Engineer: The target is a putative cysteine synthase from Sinorhizobium fredii: MLHTTVTQLIGQTPVMSIDVPGRNATLVLKIEKNNPGGSMKDRMARSMVIAALQDGRLPPGGTIVESSSGNTGTGLALAALEFGLRFIAVVDHHAAPDKIRMMRALGAEIRYVEGDFREDEVAVVERQRLAAQLGAQLPGALFMNQSDNPANPEGYTGLVDELVAQLPDGIDAFVGCVGTGGSMTGISQRLKRNNPAVRTIAVEPAGSIVFGKPGHPYYQSGTGTPAGDEVGKVLDYGCIDEGVQVTDTQAFETARYIARRKGLLVGGSTGGAIYKALEFIGAGKLTGTVVTTVADGGEKYLGTIFDEEWMAKRRLLDPAIAAQLDGWLFGKARAA

The starting design is a 116-residue minibinder: SPEELFRQAYKYLLMGRFEEALKRLEEVVKENPDHPRALYNIALVHFWQGNTEKSIETFERAIEVDPSNVLYWAWLAFLLYRTGRPEEARKVLEEGLQRFPESERLKELLEYLKKE

Where do they meet?

Analyst: All structures and outcomes here are computed, with effects on binding inferred from models of the complex and not measured. The site centres on a target helix carrying I50, A51, L53 and Q54. The binder's first helix lies against it and reaches toward target E154 and D161. Its third helix covers target I50, L53 and F83 and hydrogen-bonds to Q54, while its fifth rests on the target loop around P60.

Engineer: Step 1 is F47N/W75T, in the third and fifth helices. What happens?

Analyst: The modelled interface deteriorates sharply. Binder F47 originally lies against target F83, and W75 against target L53 and P60. With small polar residues at both positions, the binder cannot be placed reliably. Lost hydrophobic contact is the likely cause, though neither replacement is tested alone. The starting design remains the template, the best design so far.

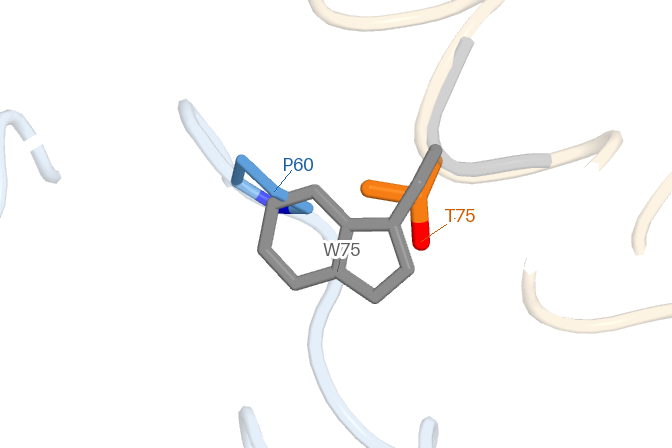
W75T near target P60, with the old binder laid onto the new pose, the old side chain gray, the new one orange and the target blue. Here and below, any dashes link polar atoms that lie close in one sampled model; the discussion ignores those that don't recur across predictions.

Engineer: What about step 2, K11Q/Y112R?

Analyst: Predicted affinity rises, and this becomes the template. The pair removes a positive charge from the first helix and adds one to the seventh. Neither position holds a steady contact with the target before or after, so the contacts do not explain the gain.

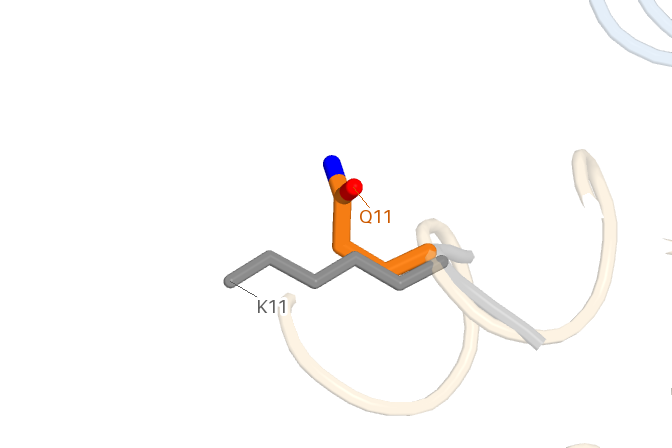
K11Q, with no target residue close enough to be drawn.

Engineer: Step 3 changes the same positions, with Q11K/R112Q.

Analyst: Predicted affinity falls slightly. Again, neither the old nor the new side chains engage the target consistently, leaving the cause unclear. The template keeps Q11 and R112.

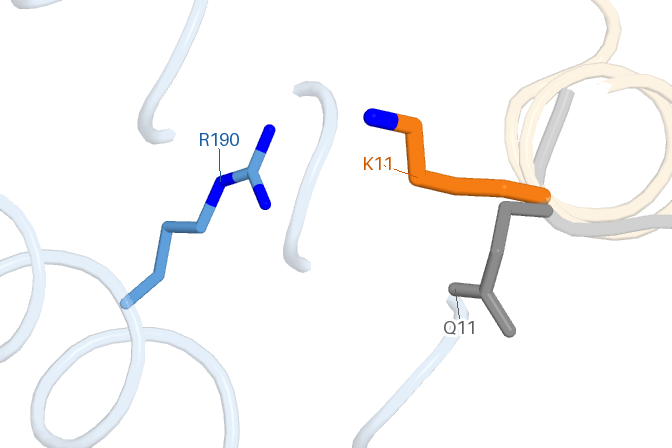
Q11K shown with target R190.

Engineer: How does Y10W/Q11K, in the first helix, fare in step 4?

Analyst: The modelled interface deteriorates, so the pair is dropped. Tryptophan leans on target Q54 as tyrosine does, and K11 finds no lasting partner. Binder N41 loses its packing against Q54, although the seventh helix gains contacts with target G56, G61 and P139. The larger ring may shift the binder's seating, but its effect cannot be separated from the lysine's.

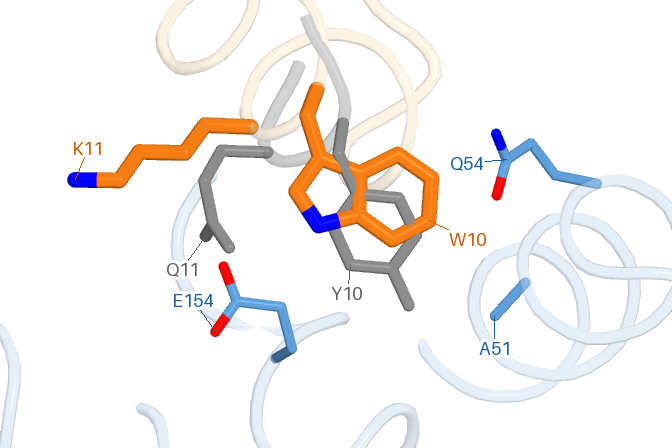
Y10W/Q11K beside target A51, Q54 and E154.

Engineer: And step 5, R7E/M15R/F78W?

Analyst: Predicted affinity falls, and the template stands. In the first helix, E7 puts a negative charge near target E154, where R7 has no steady contact. R15 keeps methionine's backbone hydrogen bond to target R46 but gives up target T157. It forms a salt bridge with target D161 while binder R17 loses its own, and it sits near the positive target R190. In the fifth helix, W78 keeps target P60 and G61 but loses G84. Charge repulsion plausibly contributes to the decline.

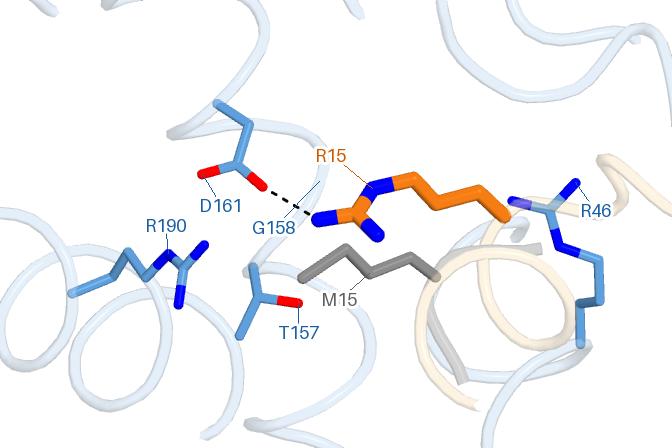
M15R among target R46, T157, G158, D161 and R190.

Engineer: Step 6 is Y10N/W48Y.

Analyst: The modelled interface improves slightly, and both replacements are carried forward. The short N10 no longer reaches target Q54. In the third helix, Y48 keeps tryptophan's contacts with target I50, L53 and F83 and adds packing and a hydrogen bond to Q54. Binder L13 and L44 also settle against Q54 as N41 loses its packing there. A ring with a hydroxyl seems suited to a hydrophobic patch bordered by an amide.

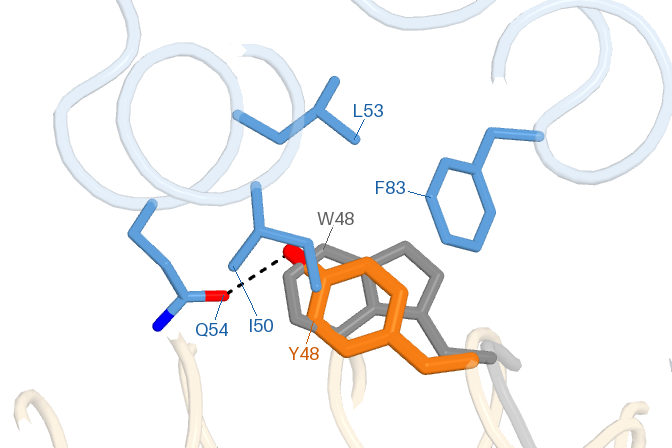
W48Y with target I50, L53, Q54 and F83.

Engineer: What does N10Y do in step 7?

Analyst: Predicted affinity rises, giving a new template. The restored tyrosine covers target A51 and Q54, surface that asparagine leaves unused, which apparently outweighs Y48 losing target L53. This design differs from that of step 2 only by W48Y, so the two steps together also favor tyrosine over tryptophan at binder position 48.

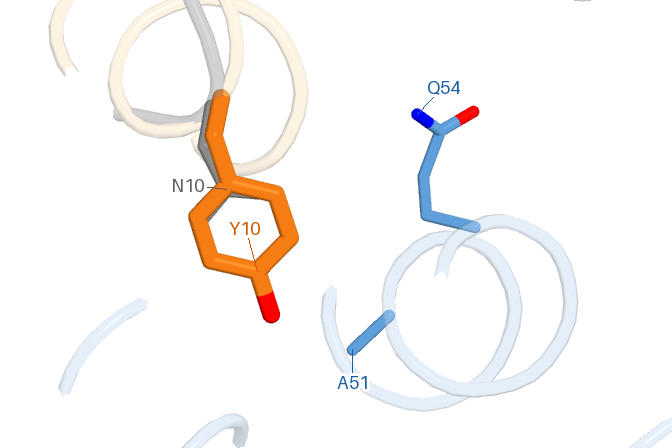
N10Y next to target A51 and Q54.

Engineer: Step 8 combines Q11K/Y48W/L71F.

Analyst: Predicted affinity falls steeply, and none of the three is kept. K11 forms a salt bridge with target E154, and F71, in the fifth helix, rests on target G56 and P59, a loop that leucine only grazes. However, W48 trades its packing and hydrogen bond with target Q54 for contact with L53. Binder L13, L14 and F18 also lose target Q54, I50 and Q8, respectively. The added contacts evidently do not compensate.

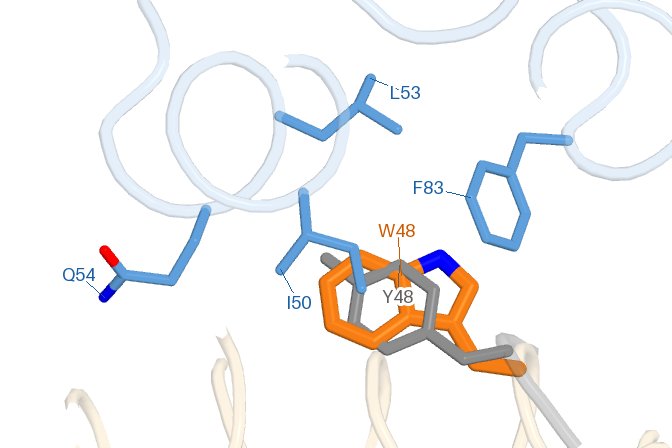
Y48W in step 8, with target I50, L53, Q54 and F83.

Engineer: And Q11K/Y48W/W75Y in step 9?

Analyst: The modelled interface deteriorates badly, leaving the template as it is. K11 again pairs with target E154, and W48 again lets go of Q54. Y75 keeps target P60 but loses L53, perhaps because a single ring cannot span both as tryptophan does. Binder Y40 gains packing on Q54, while Y10, L13 and F18 lose contact with target A51, Q54 and Q8, respectively.

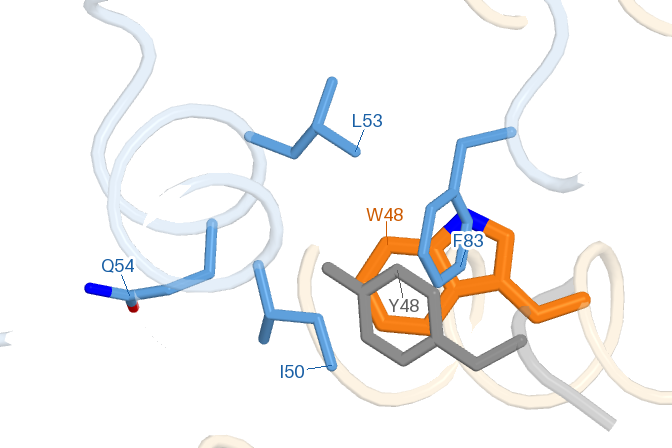
Y48W in step 9, beside target I50, L53, Q54 and F83.

Engineer: Step 10 is Q11K/V28A/Y48W.

Analyst: Predicted affinity falls far below the template's, so the set is discarded. Neither position 11 nor position 28, in the second helix, has a steady target partner before or after. W48 loses target Q54, as do binder L13 and L44, although N41 regains packing there. That points toward position 48, but the smaller A28 could also loosen the binder's own fold.

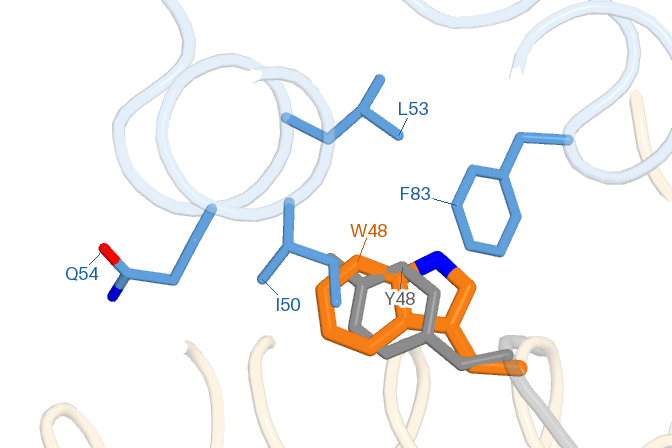
Y48W in step 10, near target I50, L53, Q54 and F83.

Engineer: What comes of Q11K/Y48W/R82Y in step 11?

Analyst: The modelled interface deteriorates greatly, and the template holds. Binder R82, in the fifth helix, hydrogen-bonds to the backbone of target E82 and F83, whereas tyrosine merely brushes G84. K11 has no steady partner, and binder positions 13, 44 and 48 all lose target Q54. Steps 8 to 11 share Q11K/Y48W, making that pair the likeliest liability, though it never appears without a third replacement.

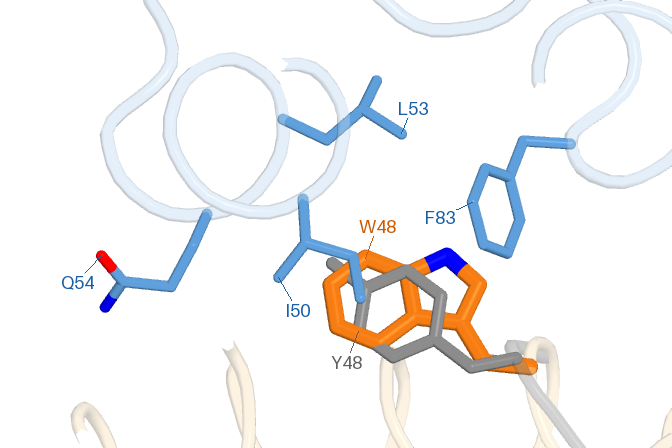
Y48W in step 11, among target I50, L53, Q54 and F83.

Engineer: Step 12 brings L13M/Y48F/A74L.

Analyst: Predicted affinity rises a little, and all three enter the template. F48 sits against target I50, L53 and F83 without tyrosine's hydrogen bond to Q54, so that bond appears dispensable here. M13 only skims target I50 and Q54, where leucine presses on Q54, and L74, in the fifth helix, meets target P60 as alanine does. Binder Y40 and R105 gain hydrogen bonds to the backbone of target Q54 and R57, respectively. No single replacement can take the credit.

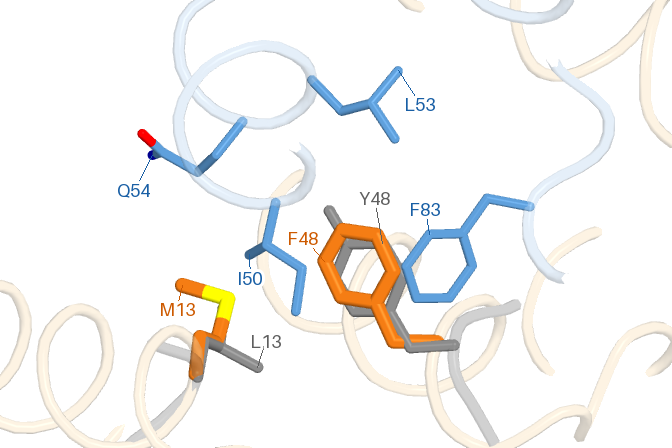
Y48F and L13M with target I50, L53, Q54 and F83.

Engineer: How about step 13, Y10Q/F47W?

Analyst: The modelled interface deteriorates, and neither replacement stays. Q10 still contacts target Q54 and adds a backbone hydrogen bond to it, but leaves A51 uncovered. W47 meets target F83 just as phenylalanine does, gaining no partner for its bulk. Despite some new packing by binder Q11 and M13, Y40 and N41 lose their hydrogen bonds to Q54, which may be the larger cost.

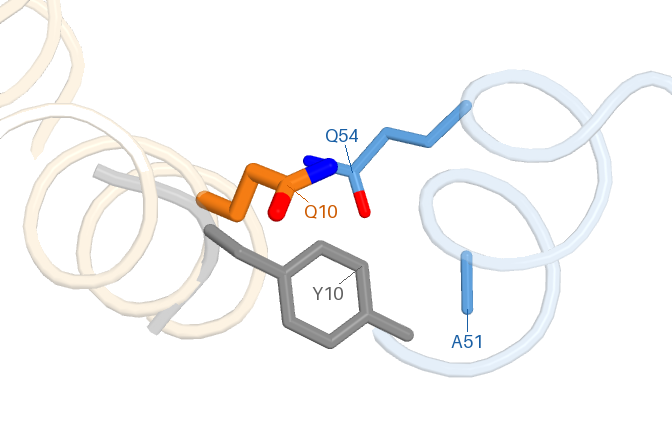
Y10Q beside target A51 and Q54.

Engineer: Step 14 is E19L/F48I.

Analyst: Predicted affinity falls, so the template is unchanged. L19, in the second helix, reaches target M1, where glutamate has no steady contact. I48 holds target I50 and F83 but loses L53, which binder L44 picks up. Binder Y10, L14 and M15 slip off target A51, S47 and T157, respectively. A short branched side chain may fill this patch less well than a ring, though E19L could contribute.

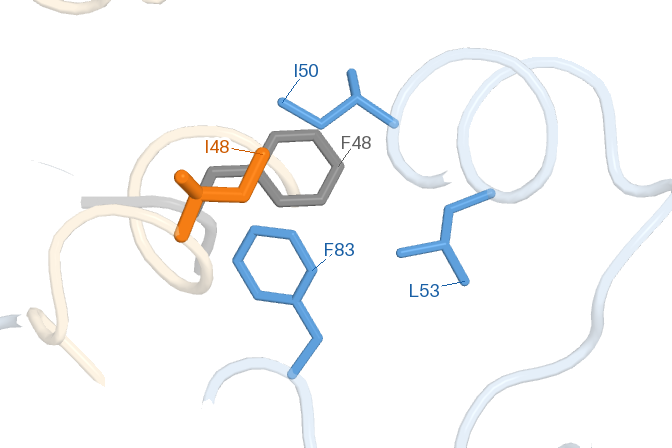
F48I with target I50, L53 and F83.

Engineer: What does Q11K/M13L/L74A do in step 15?

Analyst: There is a slight fall in predicted affinity, and the set is not adopted. K11 forms a salt bridge with target E154, which glutamine hardly reaches. L13 touches the target as lightly as methionine does, and A74 still meets target P60. Binder Y10 loses target A51, and R105 loses its bond to the backbone of target R57, which may offset the new charge pair.

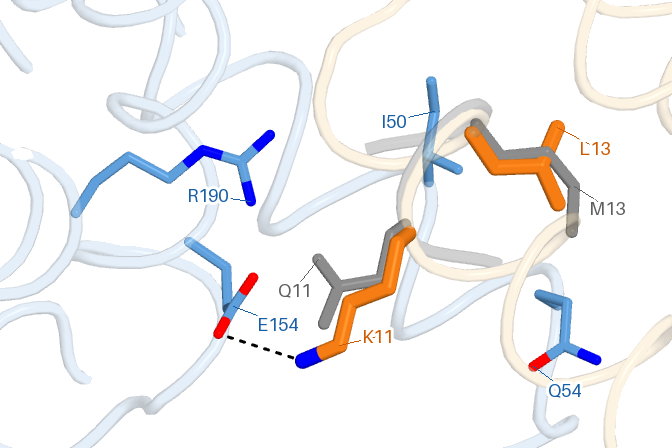
Q11K/M13L near target I50, Q54, E154 and R190.

Engineer: Which design is best overall?

Analyst: The template from step 12, whose predicted interface is confident and far better than at the start. It carries K11Q/L13M/W48F/A74L/Y112R: SPEELFRQAYQYMLMGRFEEALKRLEEVVKENPDHPRALYNIALVHFFQGNTEKSIETFERAIEVDPSNVLYWLWLAFLLYRTGRPEEARKVLEEGLQRFPESERLKELLERLKKE

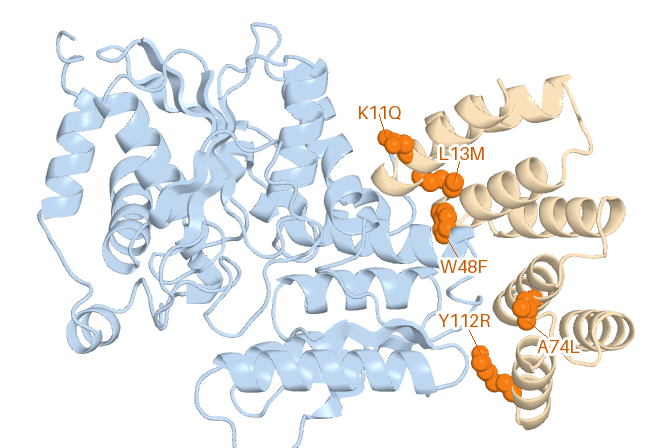
The final complex, with the target pale blue, the binder pale orange and side chains that differ from the start as orange spheres.

Engineer: So what does this target want from a binder?

Analyst: The predictions favor tyrosine at binder position 10, over target A51 and Q54, and phenylalanine or tyrosine at 48, on the patch around target I50 and F83. They also favor keeping F47 against target F83 and W75 across target L53 and P60, with hydrophobic L74 and F78 on the same proline. In the best model, binder L14 and M15 seat the first helix, R17 pairs with target D161, Y40 and N41 hydrogen-bond around target Q54, and R82 and R105 bond to the target backbone.

They disfavor small polar residues at binder positions 47 and 75 together, tryptophan at 48, and charges placed beside like charges. Every design restoring K11 also does worse, even with a salt bridge, although that replacement is never isolated. A new contact should be weighed against the packing and hydrogen bonds lost with it, especially around target Q54.